Side-chain replacements in a minibinder against a cupin domain-containing protein

The target was a cupin domain-containing protein from the Terrabacteria group.

Target sequence: MAGQQVTSLDAPDQVLDMERGRFDIVHIAGGGVGRATFQPGWKWSEHEKPVVGGGDYCEAPHFLYVATGRLHVVMSDGDEVELKAGDIATIPAGHDGWVVGDEPVTMIDFGGVAKPF

Starting binder: MSEALRERIREQLEFLPEVRRLRRRALEEGSPEAWRAFRKAFMVAQLRALYISQMAAGQGYEDAQSEETLEAMLRR

Predicted structure:
């Protein structure tokens, strides 16, 4: 039997509200898909790291679609990329990032269900 | 699996009993303080679970969500 799975980020399994940030999380395809909403002034190392703990850099790889805003990403080795609305990106583990400008960043992260080919 | 993923799974499994304890306390006491403590711990656990799913998927693992699955992953 075909096994369609359908869910909606508008009716999420969890909503996590933090300072300058929000996650809407659904469970699908054996993993988690998140919609992150980060307000101007948000920076992972300042606002998310204190919540999740761990090292100096985010250890989660991401597979992103950016819906709004601009997000600057710096890798632990110094490489940088700036993401904007419409962008699709893969971001390896070991990074920091922050919202650029006055618009919130909204993005959807498929990294929790994306598999290496 | 990478040592980073193994460490994050171990950390999560060690934390879940505390989340359960805080939930029981909140249900028993019903105070705003007890509920705030539980909600904070629950938020930490859920965000860590998302990180684990992202790390696990990136390494080719599936179903890295339940406590039972995470325990099985550590045994390998």
């Amino acid at each position: 039997m075909a096994g369609q799975q359908v869910t909606s980020l508008d009716a999420p399994d969890q909503v996590l509200d933090m300072e300058r940030g929000r996650f809407d999380i659904v469970h699908i395809a054996g993993g988690g898909v998140g919609r992150a909403t980060f307000q101007p002034g948000w920076k992972w190392s300042e606002h998310e790291k204190p919540v999740v703990g761990g090292g100096d850099y985010c250890e989660a790889p991401h597979f992103l679609y950016v819906a709004t805003g601009r997000l600057h990403v710096v890798m632990s080795d110094g490489d940088e990329v700036e993401l904007k609305a419409g962008d699709i990106a893969t971001i390896p583990a070991g990074h920091d990032g922050w919202v650029v400008g006055d618009e919130p960043v909204t993005m959807i992260d498929f990294g929790g269900v994306a598999k290496p080919f | 699996m990478s040592e980073a993923l193994r460490e994050r799974i171990r950390e999560q499994l060690e934390f879940l009993p505390e989340v359960r304890r805080l939930r029981r306390r909140a249900l028993e006491e019903g105070s705003p303080e007890a509920w705030r403590a539980f909600r904070k711990a629950f938020m930490v656990a859920q965000l860590r679970a998302l990180y684990i799913s992202q790390m696990a998927a990136g390494q080719g693992y599936e179903d890295a969500q339940s406590e039972e699955t995470l325990e099985a992953m550590l045994r390998r």

All structures and effects on binding were computed predictions, and none was measured.

1. The first variant combined p.Gln46Ser, p.Leu47Met and p.Leu50Glu in the binder's second helix. Gln46 had touched target Leu16, Leu50 target Ile25, and Leu47 a largely hydrophobic patch including target Leu16, Phe23 and Val51. Given these replacements, the binder was predicted to bind worse and was dropped. No reliable pose emerged; a carboxylate beside target Ile25 may have been unfavorable.

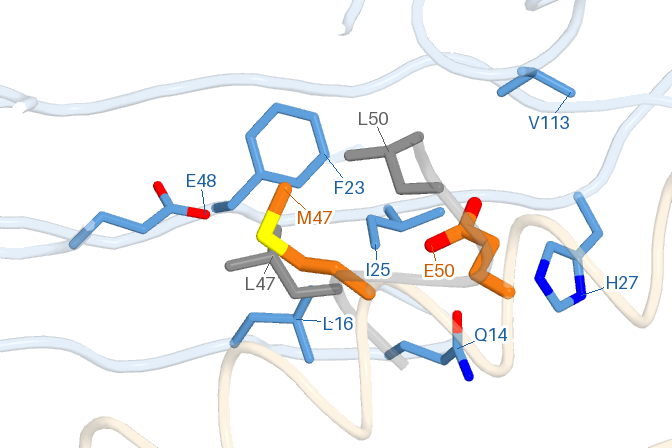
Binder p.Leu47Met and p.Leu50Glu near target Leu16, Phe23 and Ile25, with old side chains gray, new ones orange and target residues blue. Dashes in these pictures mark polar contacts in a single prediction; the text goes by what most predictions agree on, which may be fewer bonds.

2. The replacement p.Ala64Leu enlarged a first-strand residue that had no consistent target contact. With it made, predicted binding was comparable, and the baseline stood. The pose was too uncertain to interpret.

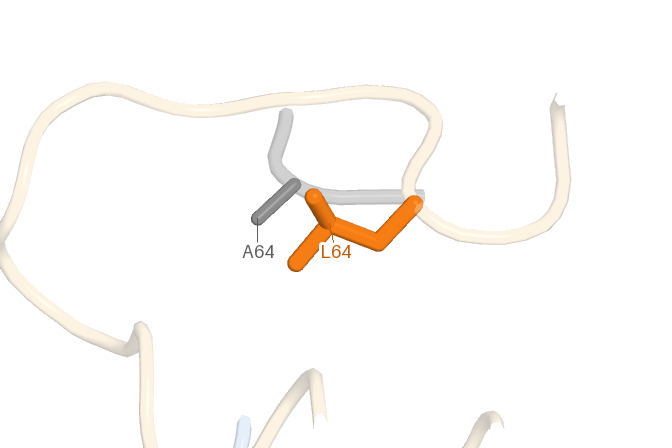
Binder p.Ala64Leu, with no target residue close enough to draw.

3. Here p.Ala64Leu joined p.Asp63Phe and p.Gln65Phe. Asp63 had formed a backbone hydrogen bond with target Gly30, and Gln65 had bonded to the backbone of target Gly31. Per the model, binding moved sharply upward, and this became the baseline. Phe63 kept the backbone bond, Leu64 grazed target Gly30, and Phe65 lay against target His27. Since Leu64 alone had been neutral, one or both phenylalanines probably mattered, perhaps by favoring a strand and burying nonpolar surface.

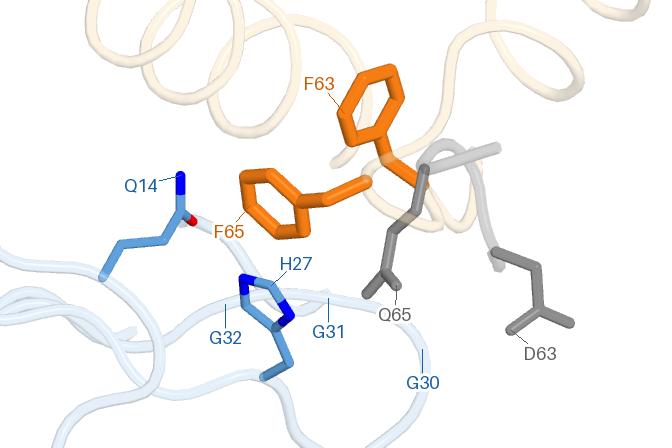
Binder p.Gln65Phe and p.Asp63Phe near target His27, Gly30 and Gly31.

4. This variant carried p.Met43Phe, p.Tyr61Gln and p.Phe63Tyr. Helical Met43 had touched target Met18, loop residue Tyr61 had brushed target Ala114, and Phe63 had paired with target Gly30. Swapping these in left a much weaker predicted binder, which was discarded. Phe43 reached more target residues, but Tyr63 lost the backbone bond and binder Gln46 its bond to target Gln14. The added packing apparently did not compensate.

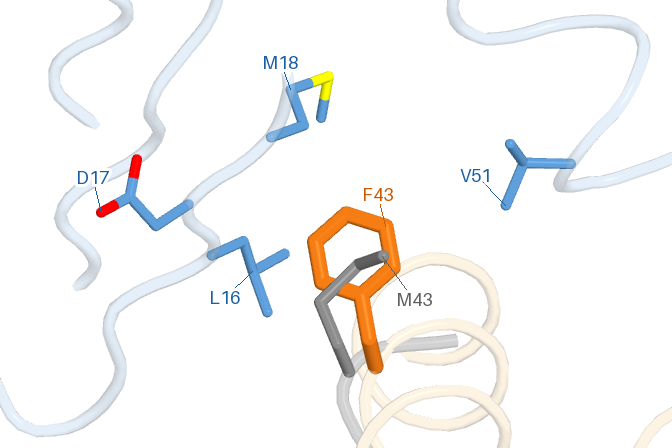
Binder p.Met43Phe near target Leu16, Asp17, Met18 and Val51.

5. The second helix received p.Trp35Glu and p.Leu50Tyr. Trp35 had made no lasting target contact, while Leu50 had rested on target Phe23 and Ile25. Given both, the binder was expected to bind better and became the baseline. Tyr50 kept those partners, and Glu35 stayed clear of the target. A ring may have covered the hydrophobic patch better, though neither replacement was tested alone.

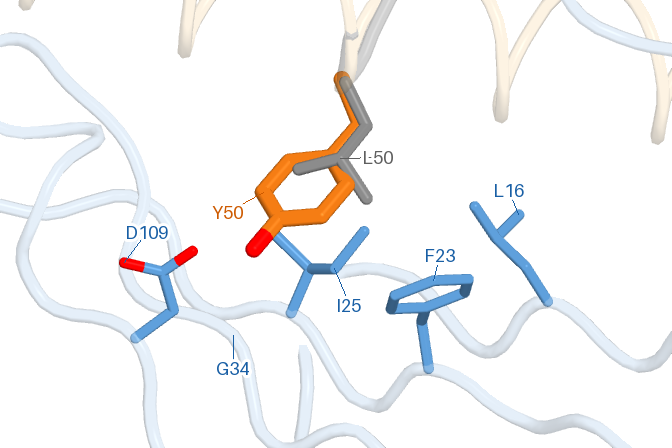
Binder p.Leu50Tyr near target Leu16, Phe23 and Ile25.

6. Next came p.Ala57Met and p.Phe63Ala. Helical Ala57 had sat against target Gly112, Val113 and Ala114, and Phe63 had paired with target Gly30. With both made, binding was likely to be far poorer, so neither was kept. Met57 found no new partners, and Ala63 lost the backbone bond. Crowding by methionine or a less stable strand could have been responsible.

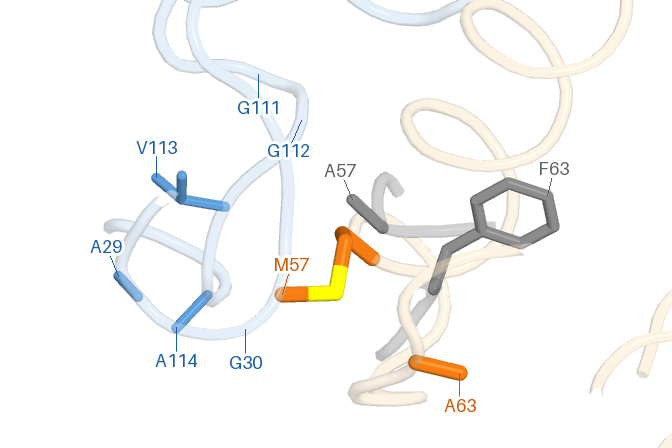
Binder p.Ala57Met and p.Phe63Ala near target Gly30, Gly112, Val113 and Ala114.

7. The replacement p.Gly60Ala altered the loop after the second helix, where Gly60 had lightly touched target Ala114 and Lys115. Modelled binding moved steeply downward, and glycine stayed. No dependable pose was found. The turn may have required backbone angles, or a close approach, that a methyl group hindered.

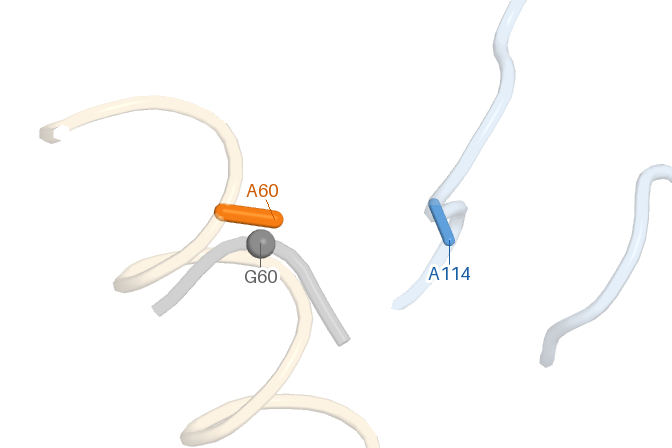
Binder p.Gly60Ala near target Ala114.

8. In p.Tyr51His, the original helical ring had contacted target Trp44, Val52, Glu59 and Ala60 and bonded to the Glu59 backbone. Swapping in histidine left an about equally good predicted binder, and tyrosine was retained. His51 touched only target Val52 and Ala60, suggesting that a smaller ring supplied the packing that mattered.

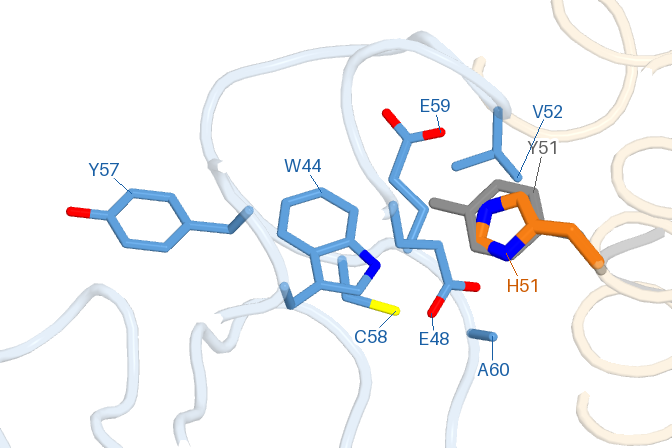
Binder p.Tyr51His near target Trp44, Val52, Glu59 and Ala60.

9. This variant combined p.Met43Ser, p.Tyr50Leu and p.Tyr61Phe. Met43 had grazed target Leu16 and Asp17, Tyr50 had covered target Phe23 and Ile25, and Tyr61 had brushed target Ala114. Given these, the binder was predicted to bind worse and was set aside. The pose shifted: Leu50 added target Leu16 and Val113, but Phe61 disengaged and binder Leu47 left target Val52. The contacts singled out no cause.

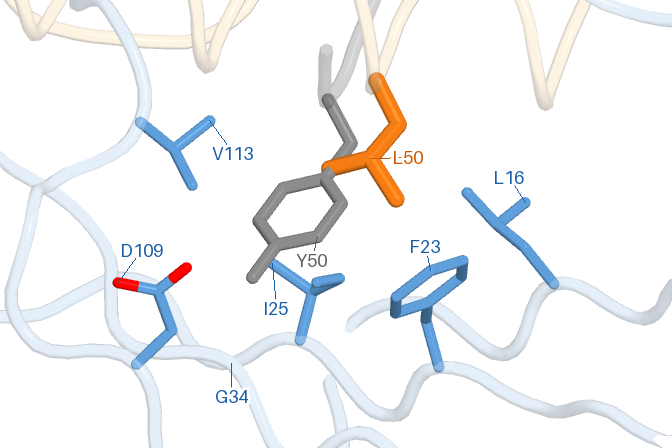
Binder p.Tyr50Leu near target Leu16, Phe23, Ile25 and Val113.

10. The replacement p.Phe63Leu changed the strand residue paired with target Gly30. With it made, expected binding was comparable, and the baseline held. That pairing disappeared, as did the packing of binder Phe65 on target His27 and Gly32. Neither these contacts nor a ring at position 63 therefore seemed essential.

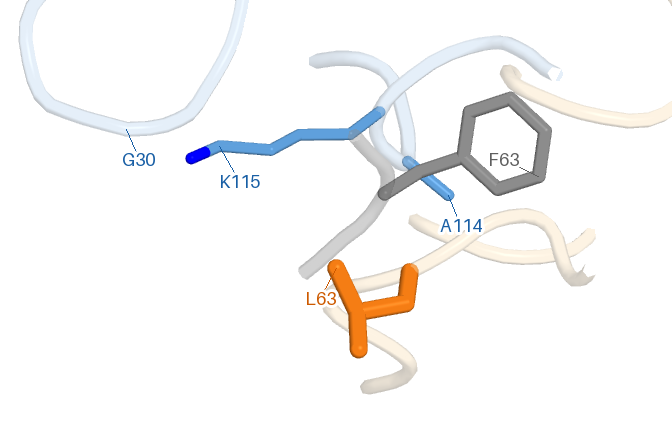
Binder p.Phe63Leu near target Gly30, Ala114 and Lys115.

11. Two tyrosines entered through p.Ser53Tyr and p.Glu62Tyr. Helical Ser53 had skimmed target Gly112, and strand residue Glu62 had lain against target Gly30. Per the model, binding fell greatly, and both were rejected. Tyr53 met target Gly31 and Tyr62 target Lys115, while binder Val44 and Arg48 lost contacts with target Val51. The added bulk may have unseated the helix.

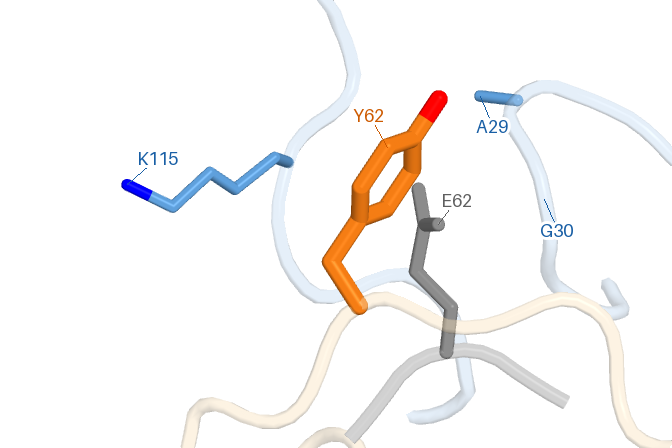
Binder p.Glu62Tyr near target Ala29, Gly30 and Lys115.

12. The replacements were p.Ala4Glu, p.Val44Leu and p.Phe65Asn. Ala4, in the first helix, had grazed target Glu59; Val44 had touched target Val51, and Phe65 target His27 and Gly32. Swapping them in gave a far weaker predicted binder, which was not kept. Leu44 retained its partner, Asn65 had none, and Glu4 pressed against target Glu59. Charge repulsion or asparagine's poor fit to strands could have contributed.

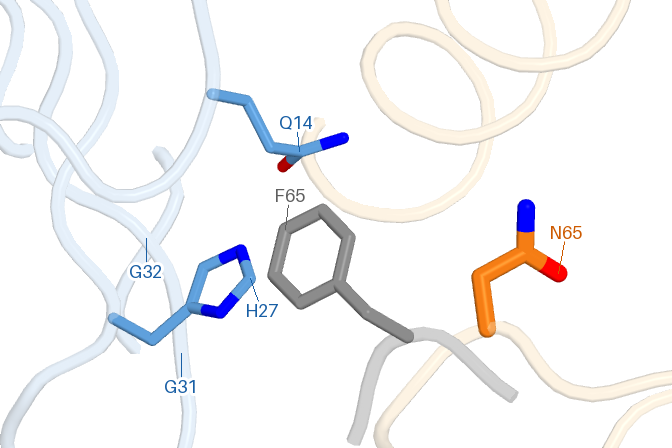
Binder p.Phe65Asn near target His27, Gly31 and Gly32.

13. The second helix took p.Met43Arg, p.Gln46Asp and p.Tyr50His. Met43 had brushed target Leu16 and Asp17, Gln46 had touched target Leu16 and bonded to target Gln14, and Tyr50 had covered target Phe23 and Ile25. Given these, the binder was expected to bind worse, and the baseline remained. Arg43 reached target Asp17, Asp46 lost the hydrogen bond, and His50 added target Leu16. The more polar face perhaps suited this hydrophobic patch poorly.

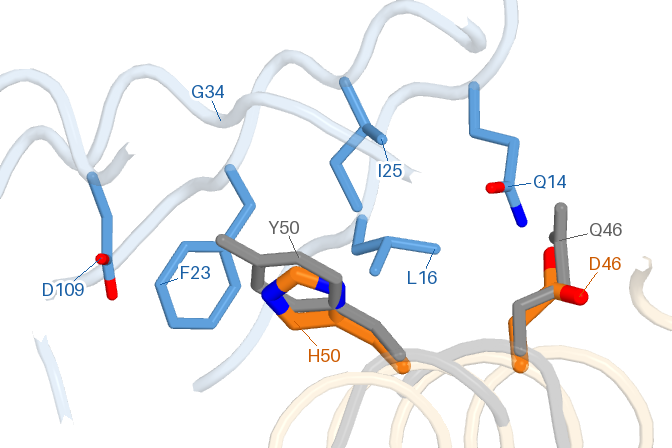
Binder p.Tyr50His and p.Gln46Asp near target Gln14, Leu16, Phe23 and Ile25.

14. The replacement p.Met73Arg lay in the second strand, where methionine had no persistent target contact. With it made, binding was likely to be better, and it joined the baseline. Arg73 packed against the target's terminal Phe117, possibly through a cation–π interaction. In this model the binder's first strand paired with target Lys115, and binder Tyr50 also reached target Leu16 and Val113, so the gain may have reflected wider rearrangement.

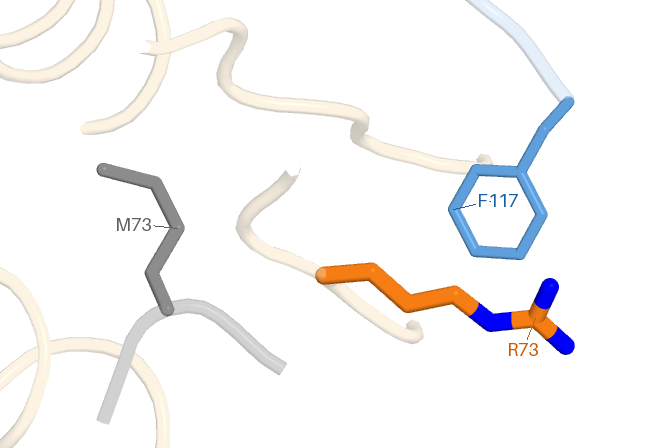
Binder p.Met73Arg near target Phe117, with the old binder laid onto the new pose.

15. The replacement p.Gln46Asn shortened a side chain resting on target Leu16. Modelled binding moved strongly downward, and glutamine stayed. Asn46 kept that contact and even bonded to target Gln14, but binder Met43 and Tyr50 left target Leu16. Shorter reach or asparagine's lower helix propensity may have outweighed the new bond.

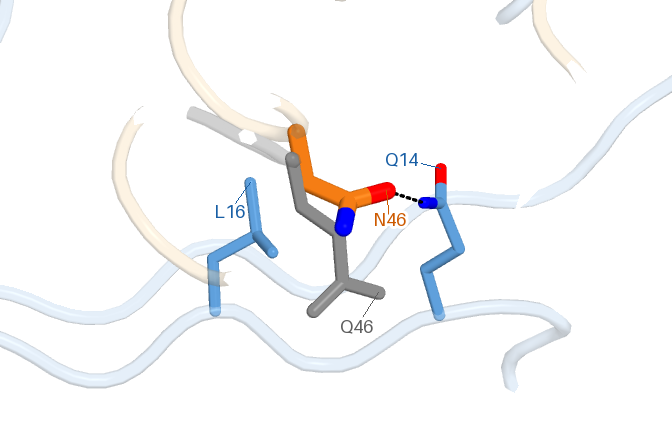
Binder p.Gln46Asn near target Gln14 and Leu16.

16. This variant combined p.Tyr50Leu, p.Leu64Asp and p.Ser66Lys. Tyr50 had spanned target Leu16, Phe23, Ile25 and Val113; Leu64 had touched target Lys115 and Phe117; Ser66 had bonded to the target Phe117 backbone. Swapping these in left a much weaker predicted binder, which was discarded. Leu50 kept only target Phe23 and Ile25, while Asp64 and Lys66 disengaged. Charged side chains probably served the strand poorly against the target's tail, although the lost ring may also have counted.

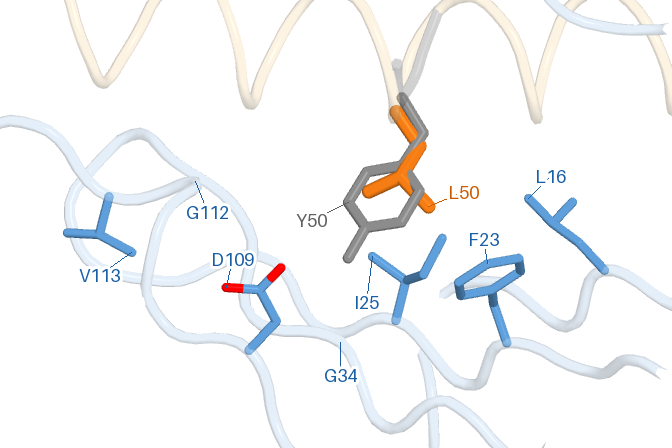
Binder p.Tyr50Leu near target Leu16, Phe23, Ile25 and Val113.

Variant 14 was best overall and was predicted to bind far better than the starting design. It carried p.Trp35Glu, p.Leu50Tyr, p.Asp63Phe, p.Ala64Leu, p.Gln65Phe and p.Met73Arg.

Final binder: MSEALRERIREQLEFLPEVRRLRRRALEEGSPEAERAFRKAFMVAQLRAYYISQMAAGQGYEFLFSEETLEARLRR

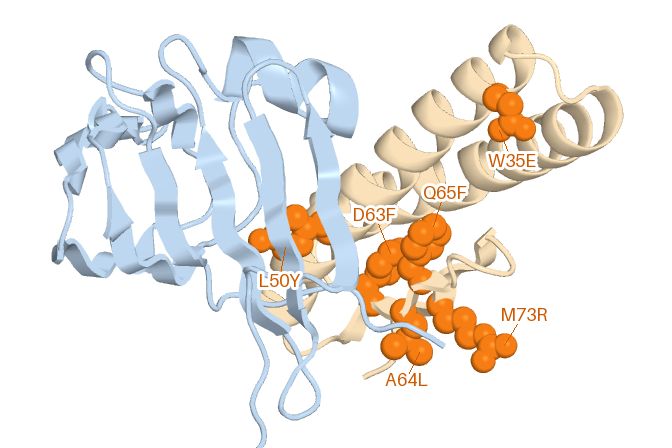
The final complex, with the target pale blue, the binder pale orange and side chains differing from the start as orange spheres.

The predictions favored a helix presenting Leu47 and an aromatic Tyr50 to the target's hydrophobic Leu16 and Phe23 patch, with glutamine rather than asparagine at binder position 46. Position 51 accepted tyrosine or histidine against target Val52 and Ala60. Binder Arg8 and Gln54, never varied, supplied polar partners for target Glu59 and Asp109.

They also favored Gly60 in the turn, hydrophobic residues at binder positions 63 to 65 along the target's Lys115 to Phe117 tail, and Arg73 against target Phe117. They disfavored alanine at position 60 and, on the less certain evidence of combined replacements, bulk at 53 and 57, acids at 4, 46, 50 and 64, and asparagine at 65.